# Antibody substitutions against a LuxR-type helix-turn-helix protein

Our target was an HTH luxR-type domain-containing protein from Bacteroidota: MEKNKNHTITEREKEVISLIYKGLKYSEIAGCLNISPATVRKHTENIYKKLSAHNKIEAIHKCIEKKIIKI

The starting antibody Fv, with each chain numbered sequentially, was: VH: EVQLQESGPGLAKPSQTLSLTCSVTGSSVTSGLWNWIRKFPGNKLEYMGYIDSKGSTYYNPSLKSQISITRDTSKNHYYLQLNSVTTEDTATYYCARGFRHLRLFVVWGTGTTVTVSS VL: DIVLTQSPASLPVSLGQRATISCRASKSISGSWINSLHWYQQKPGQPPKPLIYLTEFRVSGVPARFSGSGSGTDFTLNIHPVEEEDAATYYCQHDLELPVTFGGGTKLEIK

Folding the sequences together gives this model.
Amino acid sequence: MEKNKNHTITEREKEVISLIYKGLKYSEIAGCLNISPATVRKHTENIYKKLSAHNKIEAIHKCIEKKIIKI
Amino acid sequence: EVQLQESGPGLAKPSQTLSLTCSVTGSSVTSGLWNWIRKFPGNKLEYMGYIDSKGSTYYNPSLKSQISITRDTSKNHYYLQLNSVTTEDTATYYCARGFRHLRLFVVWGTGTTVTVSS
Amino acid sequence: DIVLTQSPASLPVSLGQRATISCRASKSISGSWINSLHWYQQKPGQPPKPLIYLTEFRVSGVPARFSGSGSGTDFTLNIHPVEEEDAATYYCQHDLELPVTFGGGTKLEIK
Repeated sequence: MEKNKNHTITEREKEVISLIYKGLKYSEIAGCLNISPATVRKHTENIYKKLSAHNKIEAIHKCIEKKIIKI
Repeated sequence: EVQLQESGPGLAKPSQTLSLTCSVTGSSVTSGLWNWIRKFPGNKLEYMGYIDSKGSTYYNPSLKSQISITRDTSKNHYYLQLNSVTTEDTATYYCARGFRHLRLFVVWGTGTTVTVSS
Repeated sequence: DIVLTQSPASLPVSLGQRATISCRASKSISGSWINSLHWYQQKPGQPPKPLIYLTEFRVSGVPARFSGSGSGTDFTLNIHPVEEEDAATYYCQHDLELPVTFGGGTKLEIK
């Protein structure tokens, strides 16, 4: 049936959005995951594109709605 | 690479003040959340408290007015002071780095053992 | 304070088998929107090393044979297949509220 998103969120992207939801800033996420801030930004851009989201709040809401982030 | 190393007296007597130092390299103590955790004989871990990037502190209520955590940003150190120790404070003391909103301790020091006995 | 109860306290296991370690919280930790439960491995003479965070995510460099799951009050660390270097004590830790607390530990031994 109809896909409601661009593509499937990867495990790494799920990890990144979960840390964003916890309230970490990009530099903190980079440190936590041992990756560059540029890589964090790239993951975030891909998440927003896949969810057709324009901001953090919208992306988080869509992740919760789709059970990508479990409450 | 962030590294932490504890130093302390090894031995203390009851009623004394225990003072420990955590030396931090690879990051500034003004960036991140800087924690103290201890491991008792019998392998129980206890979270003691933190000092954050702005110098604000949190102390485990179980330690009440015994504990103080401070820092020296010019030396890139932070410190634990535990007043009026008893033999129940015998433990291996660890410093550890985390983040304010995620208390996952991503880097730990090697630990320093303190025995409190008369 | 939230009490975390780990079981078993001691877990002998044969190489190649599955090890399952349980952590039960005295209060639901799902109330923070994400299950804030972390796992650590500690070998003798070493500090604890983080393995799994937020219930399910492997820390960078942790092998895929380690996995975590759970929600609410019941959480599990699985190791499959168990390898010799996995002999260690494993601790769970919650991050719902301060003070954070740790489980009592599970000592994994290779038979």

Every structure and binding effect described here was predicted by computation, and none was measured at the bench.

## Heavy leucine 102 to aspartate; light isoleucine 34 to asparagine

This variant was predicted to diminish binding relative to the starting design, our reference. Heavy Leu102 had rested against target Leu24, and light Ile34 against target Ser18, Tyr21 and Lys22. Polar replacements plausibly spoiled that hydrophobic contact, although the variant could not be placed reliably on the target.

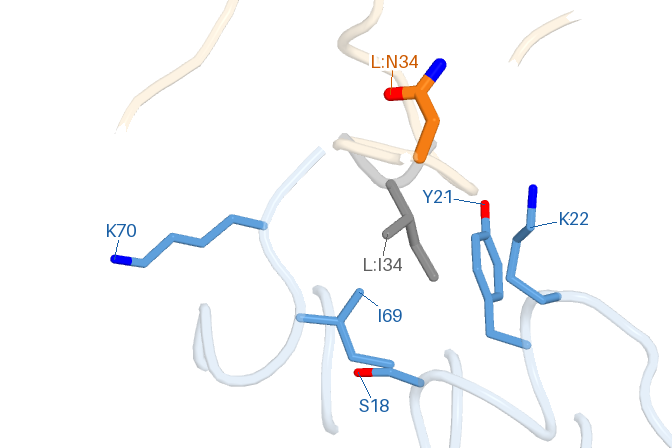
Light isoleucine 34 (gray) to asparagine (orange), overlaid on the reference pose near target Ser18, Tyr21 and Lys22 (blue). Here and below, any dashes link polar atoms that lie close in one sampled model; a bond that most other predictions lack is treated as absent in the text.

## Heavy histidine 101 to aspartate; light phenylalanine 57 to histidine

The modelled interaction got weaker. Heavy His101 had touched target Gly23, while light Phe57 covered Lys14, Glu15 and Ser18 along a target helix. No dependable arrangement emerged, but a smaller, more polar ring may have covered that helix less well.

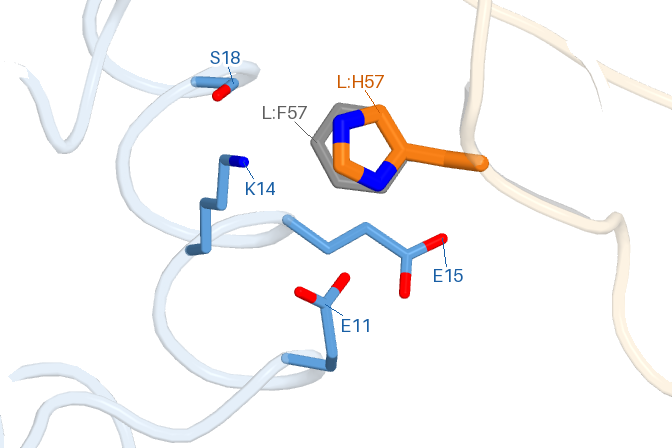
Light phenylalanine 57 to histidine, superimposed beside target Lys14, Glu15 and Ser18.

## Heavy phenylalanine 99 to tyrosine; light phenylalanine 57 to asparagine

This pair was predicted to be harmful. Heavy Phe99 had lain against target Glu28 and Cys32, and tyrosine preserved its ring. Asparagine removed the light-chain ring from the target helix, making it the likelier culprit, though the new geometry was uncertain.

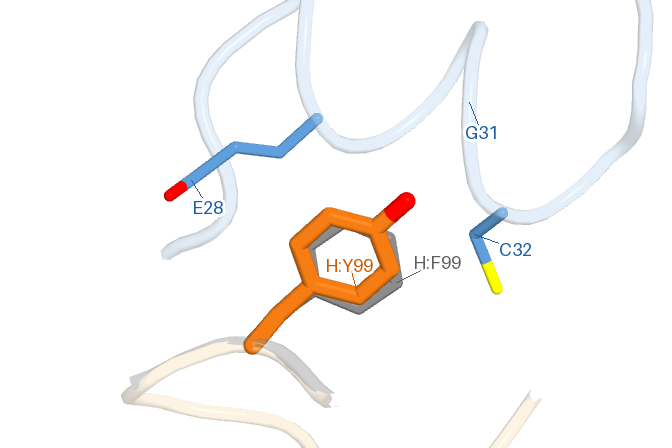
Heavy phenylalanine 99 to tyrosine, overlaid near target Glu28, Gly31 and Cys32.

## Heavy phenylalanine 99 to threonine; light tyrosine 53 to arginine, glutamate 56 to glutamine, phenylalanine 57 to glutamate

The variant was expected to be a weaker binder. Light Tyr53 had hydrogen-bonded to target Glu15 and contacted Leu19 and Cys32, while light Glu56 formed a salt bridge with target Lys14. Losing three aromatic rings probably stripped away too much packing, but no trustworthy complex showed what remained.

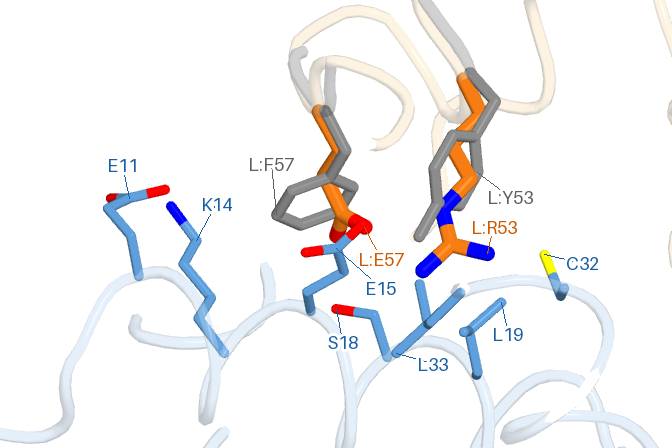
Light tyrosine 53 to arginine and phenylalanine 57 to glutamate, superimposed near target Lys14, Glu15 and Leu19.

## Light tryptophan 33 to leucine, tyrosine 53 to aspartate

Predicted binding diminished. Light Trp33 had leaned on target Tyr21 and Ile71, and leucine offered less surface. Aspartate, meanwhile, would have brought a negative charge toward target Glu15. With the variant's placement unresolved, either explanation remained possible.

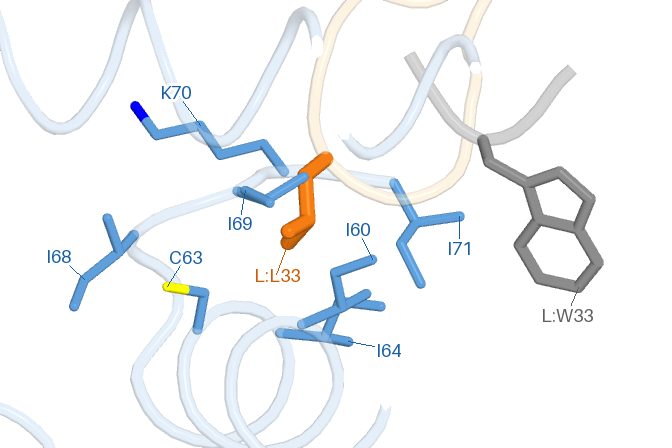
Light tryptophan 33 to leucine, overlaid near target Ile64, Ile69 and Ile71.

## Heavy valine 29 to isoleucine, lysine 54 to serine, histidine 101 to phenylalanine, valine 106 to aspartate

Together these weakened the modelled interaction. Only heavy His101 had made steady contact, with target Gly23, and the variant found no convincing fit. The other substitutions might have disturbed loop shape, but the contacts could not tell us.

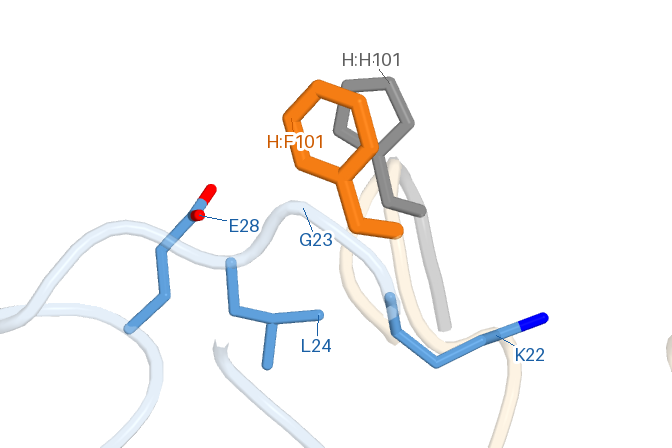
Heavy histidine 101 to phenylalanine, superimposed beside target Lys22, Gly23 and Leu24.

## Heavy phenylalanine 99 to lysine, leucine 102 to aspartate; light isoleucine 34 to aspartate, serine 36 to tyrosine

This combination was predicted to be harmful. Three hydrophobic contact residues became charged, and light Ser36, which had hydrogen-bonded to target Lys22, became much bulkier. The cost of burying charges offered a plausible reason, though the new contacts could not be established.

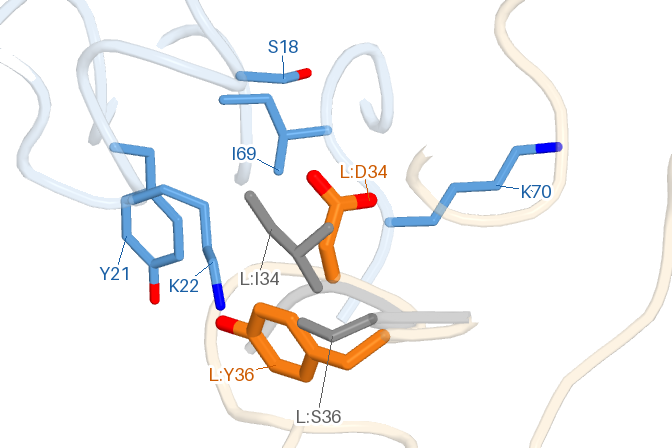
Light isoleucine 34 to aspartate and serine 36 to tyrosine, overlaid near target Ser18, Tyr21 and Lys22.

## Light leucine 54 to glutamine, glutamate 56 to glutamine

Here the prediction was a weaker binder. Light Leu54 had nestled against target Lys22, and light Glu56 had sat near both target Lys14 and the like-charged Glu11. The complex was poorly defined, but any relief from repulsion may have been outweighed by sacrificing the salt bridge and leucine's packing.

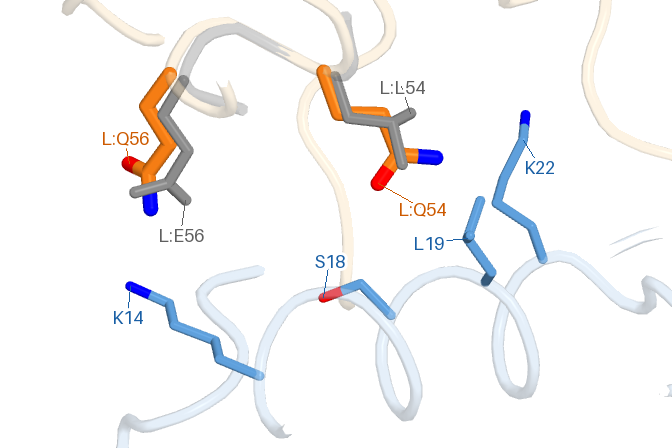
Light leucine 54 and glutamate 56, each to glutamine, superimposed near target Lys14, Leu19 and Lys22.

## Light tryptophan 33 to phenylalanine, leucine 54 to tryptophan

The modelled interaction weakened, even though both positions stayed hydrophobic. Perhaps phenylalanine covered too little around target Tyr21, or tryptophan crowded target Lys22. There was no reliable structure to decide between them, and the starting design remained the reference.

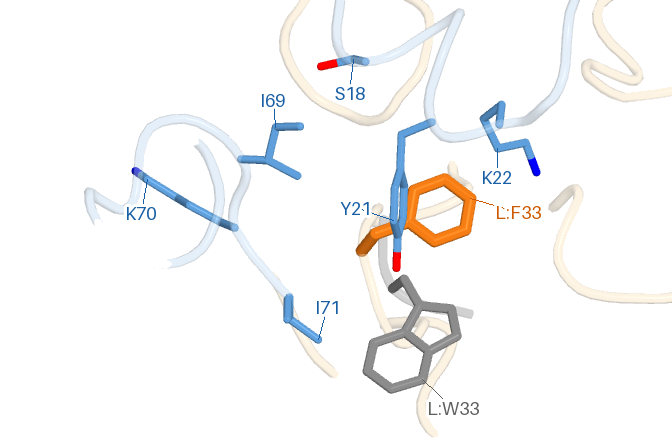
Light tryptophan 33 to phenylalanine, overlaid near target Tyr21, Ile69 and Ile71.

## Heavy phenylalanine 99 to tyrosine; light isoleucine 34 to valine, threonine 55 to glycine, aspartate 95 to glutamate

This variant was predicted to boost binding, and all four substitutions entered the new reference. Heavy Tyr99 kept the contacts with target Glu28 and Cys32 and added a hydrogen bond to the Cys32 backbone. Light Asp95 had only grazed target Lys22; glutamate, one carbon longer, made a salt bridge.

The smaller light Val34 retained packing against target Tyr21 alone, and light position 55 made no steady contact before or after. Elsewhere, light Trp33 gained target Ile64, while light Ser36 lost its hydrogen bond. The new polar interactions plausibly helped, but no substitution could take individual credit.

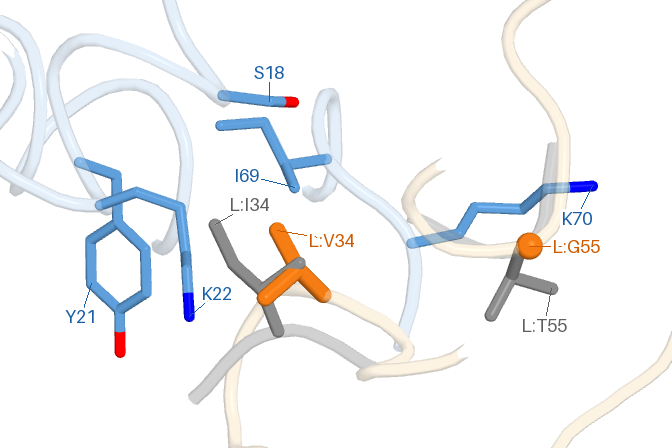
Light isoleucine 34 to valine and threonine 55 to glycine, with target Ser18, Tyr21 and Lys22.

## Heavy arginine 100 to tyrosine; light isoleucine 29 to valine, glycine 31 to arginine, glutamate 56 to glutamine

Against the new reference, the modelled interaction got far weaker. The first two positions had lacked steady contacts, and light Gly31 had merely brushed target Ile71. Removing the salt bridge from light Glu56 to target Lys14 was one possible cause, although the variant's orientation remained unclear.

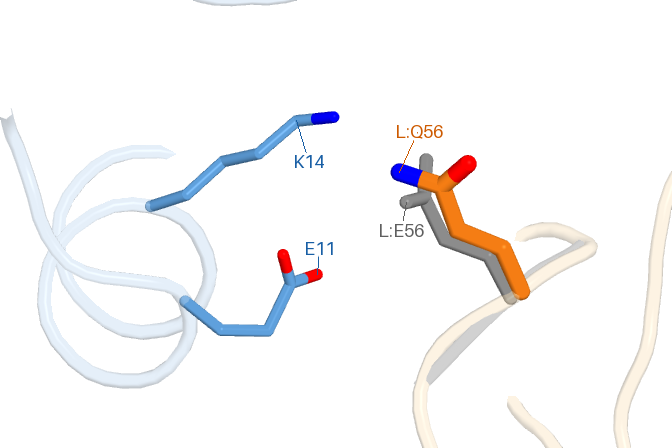
Light glutamate 56 to glutamine, superimposed beside target Glu11 and Lys14.

## Light serine 30 to tyrosine, tryptophan 33 to valine, valine 34 to tyrosine, glutamate 56 to tyrosine

These were predicted to be very harmful. Light Ser30 had scarcely reached the target, but light Trp33 had spanned target Tyr21, Ile60, Cys63, Ile64 and Ile69. Valine probably could not cover that patch. Added bulk at light 34 and lost charge at light 56 may have contributed, though no credible complex emerged.

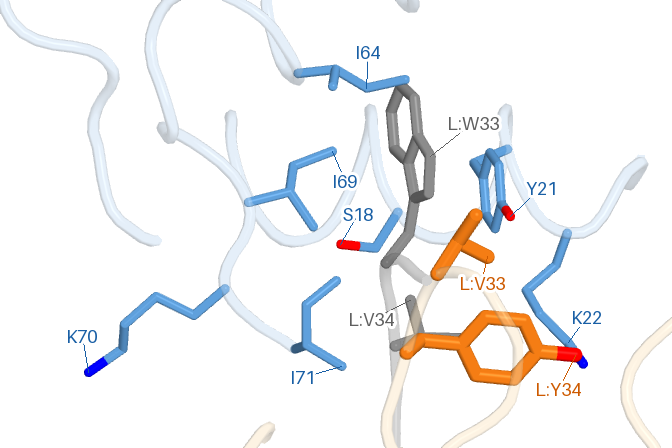
Light tryptophan 33 to valine and valine 34 to tyrosine, overlaid near target Tyr21, Ile64 and Ile69.

## Heavy valine 29 to isoleucine, glycine 32 to asparagine, histidine 101 to phenylalanine; light valine 100 to leucine

This variant was expected to bind more weakly. Heavy Phe101 lost histidine's contact with target Gly23 and found no steady replacement, while the other positions made no lasting contact in either design. That suggested histidine suited this target loop better, without isolating its effect.

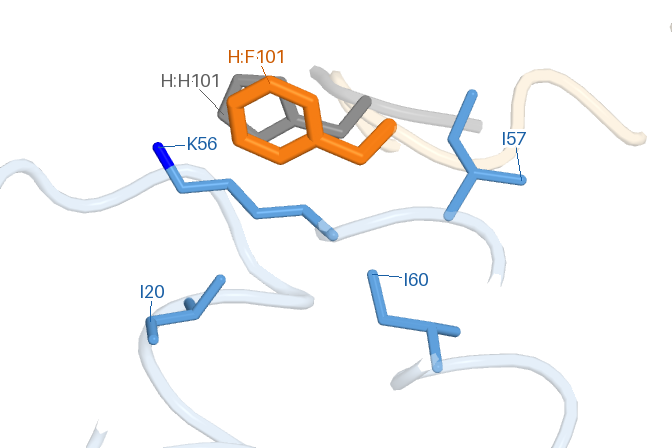
Heavy histidine 101 to phenylalanine, with the reference laid onto the new pose, and target Ile20, Lys56, Ile57 and Ile60.

## Heavy tyrosine 99 to tryptophan; light serine 32 to aspartate

Predicted binding diminished sharply. Tryptophan was bulkier than heavy Tyr99 and may have forfeited its hydrogen bond to target Cys32. Light Ser32 had skimmed target Tyr21 and Ile71, where a charge might have been unwelcome. The modelled placement was too uncertain to confirm either idea.

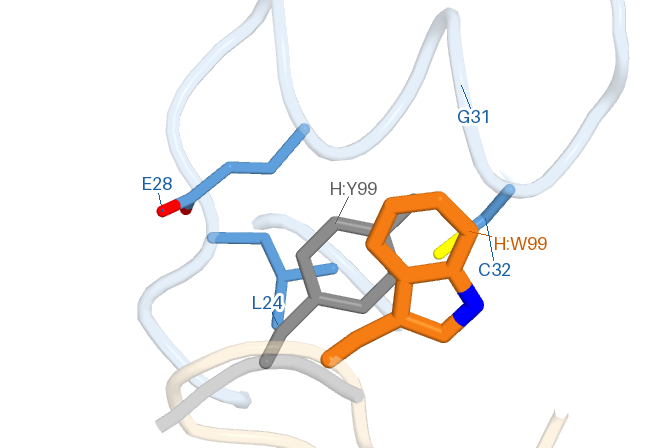
Heavy tyrosine 99 to tryptophan, with target Leu24, Glu28 and Cys32.

## Light leucine 54 to arginine, serine 60 to lysine

The result was expected to be a much weaker binder. Light Leu54 had lain alongside target Lys22, so arginine could have set two positive charges together. Light Ser60 had made only glancing contact with target Leu33 and Asn34. Without a settled structure, repulsion remained an inference.

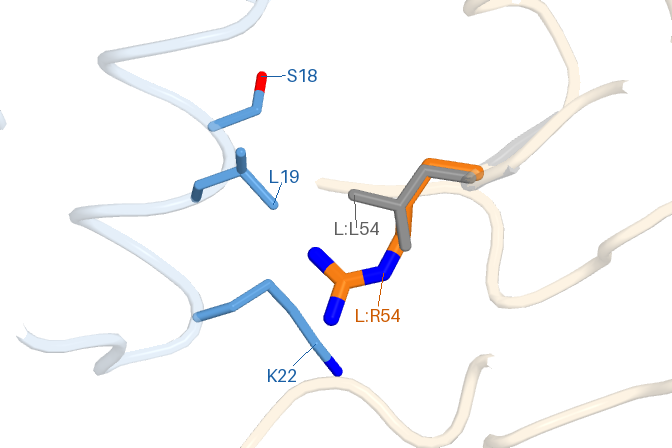
Light leucine 54 to arginine, superimposed near target Ser18, Leu19 and Lys22.

## Heavy serine 31 to glutamate; light glycine 31 to arginine

The modelled interaction got far stronger, and both substitutions joined the reference. Their own contacts hardly explained it: heavy position 31 still had no steady partner, and light position 31 exchanged a faint touch on target Ile71 for one on Tyr21.

Nearby, however, light Trp33 gained packing against target Ile17 and Ser18, plus a hydrogen bond to Ser18. Perhaps its loop had settled differently. The same arginine had appeared in a variant predicted to be far weaker, so the accompanying substitutions evidently mattered.

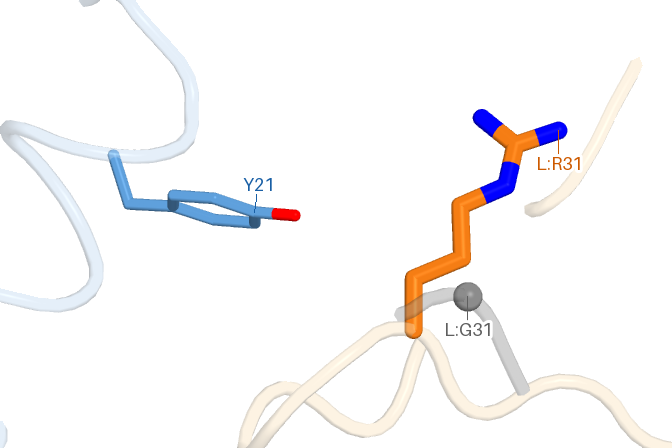
Light glycine 31 to arginine, beside target Tyr21.

## The resulting design and the target's preferences

That variant was the best overall, predicted to bind far more strongly than the start, with moderate confidence in its interface. It carried heavy Glu31 and Tyr99 with light Arg31, Val34, Gly55 and Glu95: VH: EVQLQESGPGLAKPSQTLSLTCSVTGSSVTEGLWNWIRKFPGNKLEYMGYIDSKGSTYYNPSLKSQISITRDTSKNHYYLQLNSVTTEDTATYYCARGYRHLRLFVVWGTGTTVTVSS VL: DIVLTQSPASLPVSLGQRATISCRASKSISRSWVNSLHWYQQKPGQPPKPLIYLGEFRVSGVPARFSGSGSGTDFTLNIHPVEEEDAATYYCQHELELPVTFGGGTKLEIK

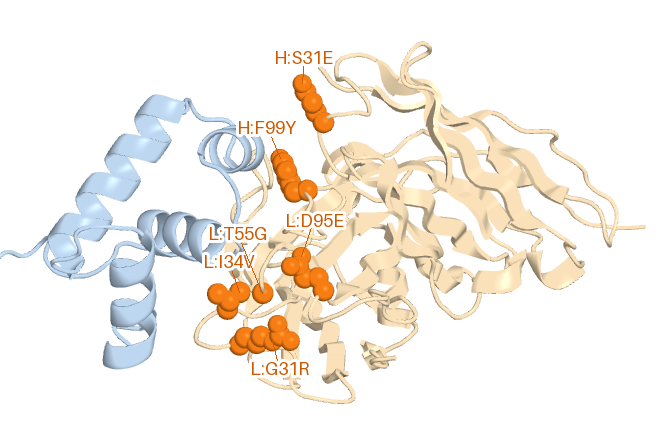
The whole final complex, with the target pale blue, the binder pale orange and the substituted side chains as orange spheres.

So what did the predictions favor? Above all, they favored aromatic anchors: light Trp33 among target Ile17, Tyr21, Cys63, Ile64 and Ile69; light Tyr53 and Phe57 on the helix around target Glu15; and heavy Tyr99 reaching the target Cys32 backbone.

Around these, they favored aliphatic side chains at light 34 and heavy 102, histidine at heavy 101, and light Ser32 hydrogen-bonding to target Tyr21. Glutamates at light 56 and 95 paired with target Lys14 and Lys22. Heavy Glu31 and light Arg31 were favored together, despite little direct contact.

The predictions argued against shrinking the aromatic anchors, making hydrophobic contacts polar or charged, and replacing light Leu54 or Glu56. Because every variant combined substitutions, those warnings rested on recurring patterns rather than isolated tests.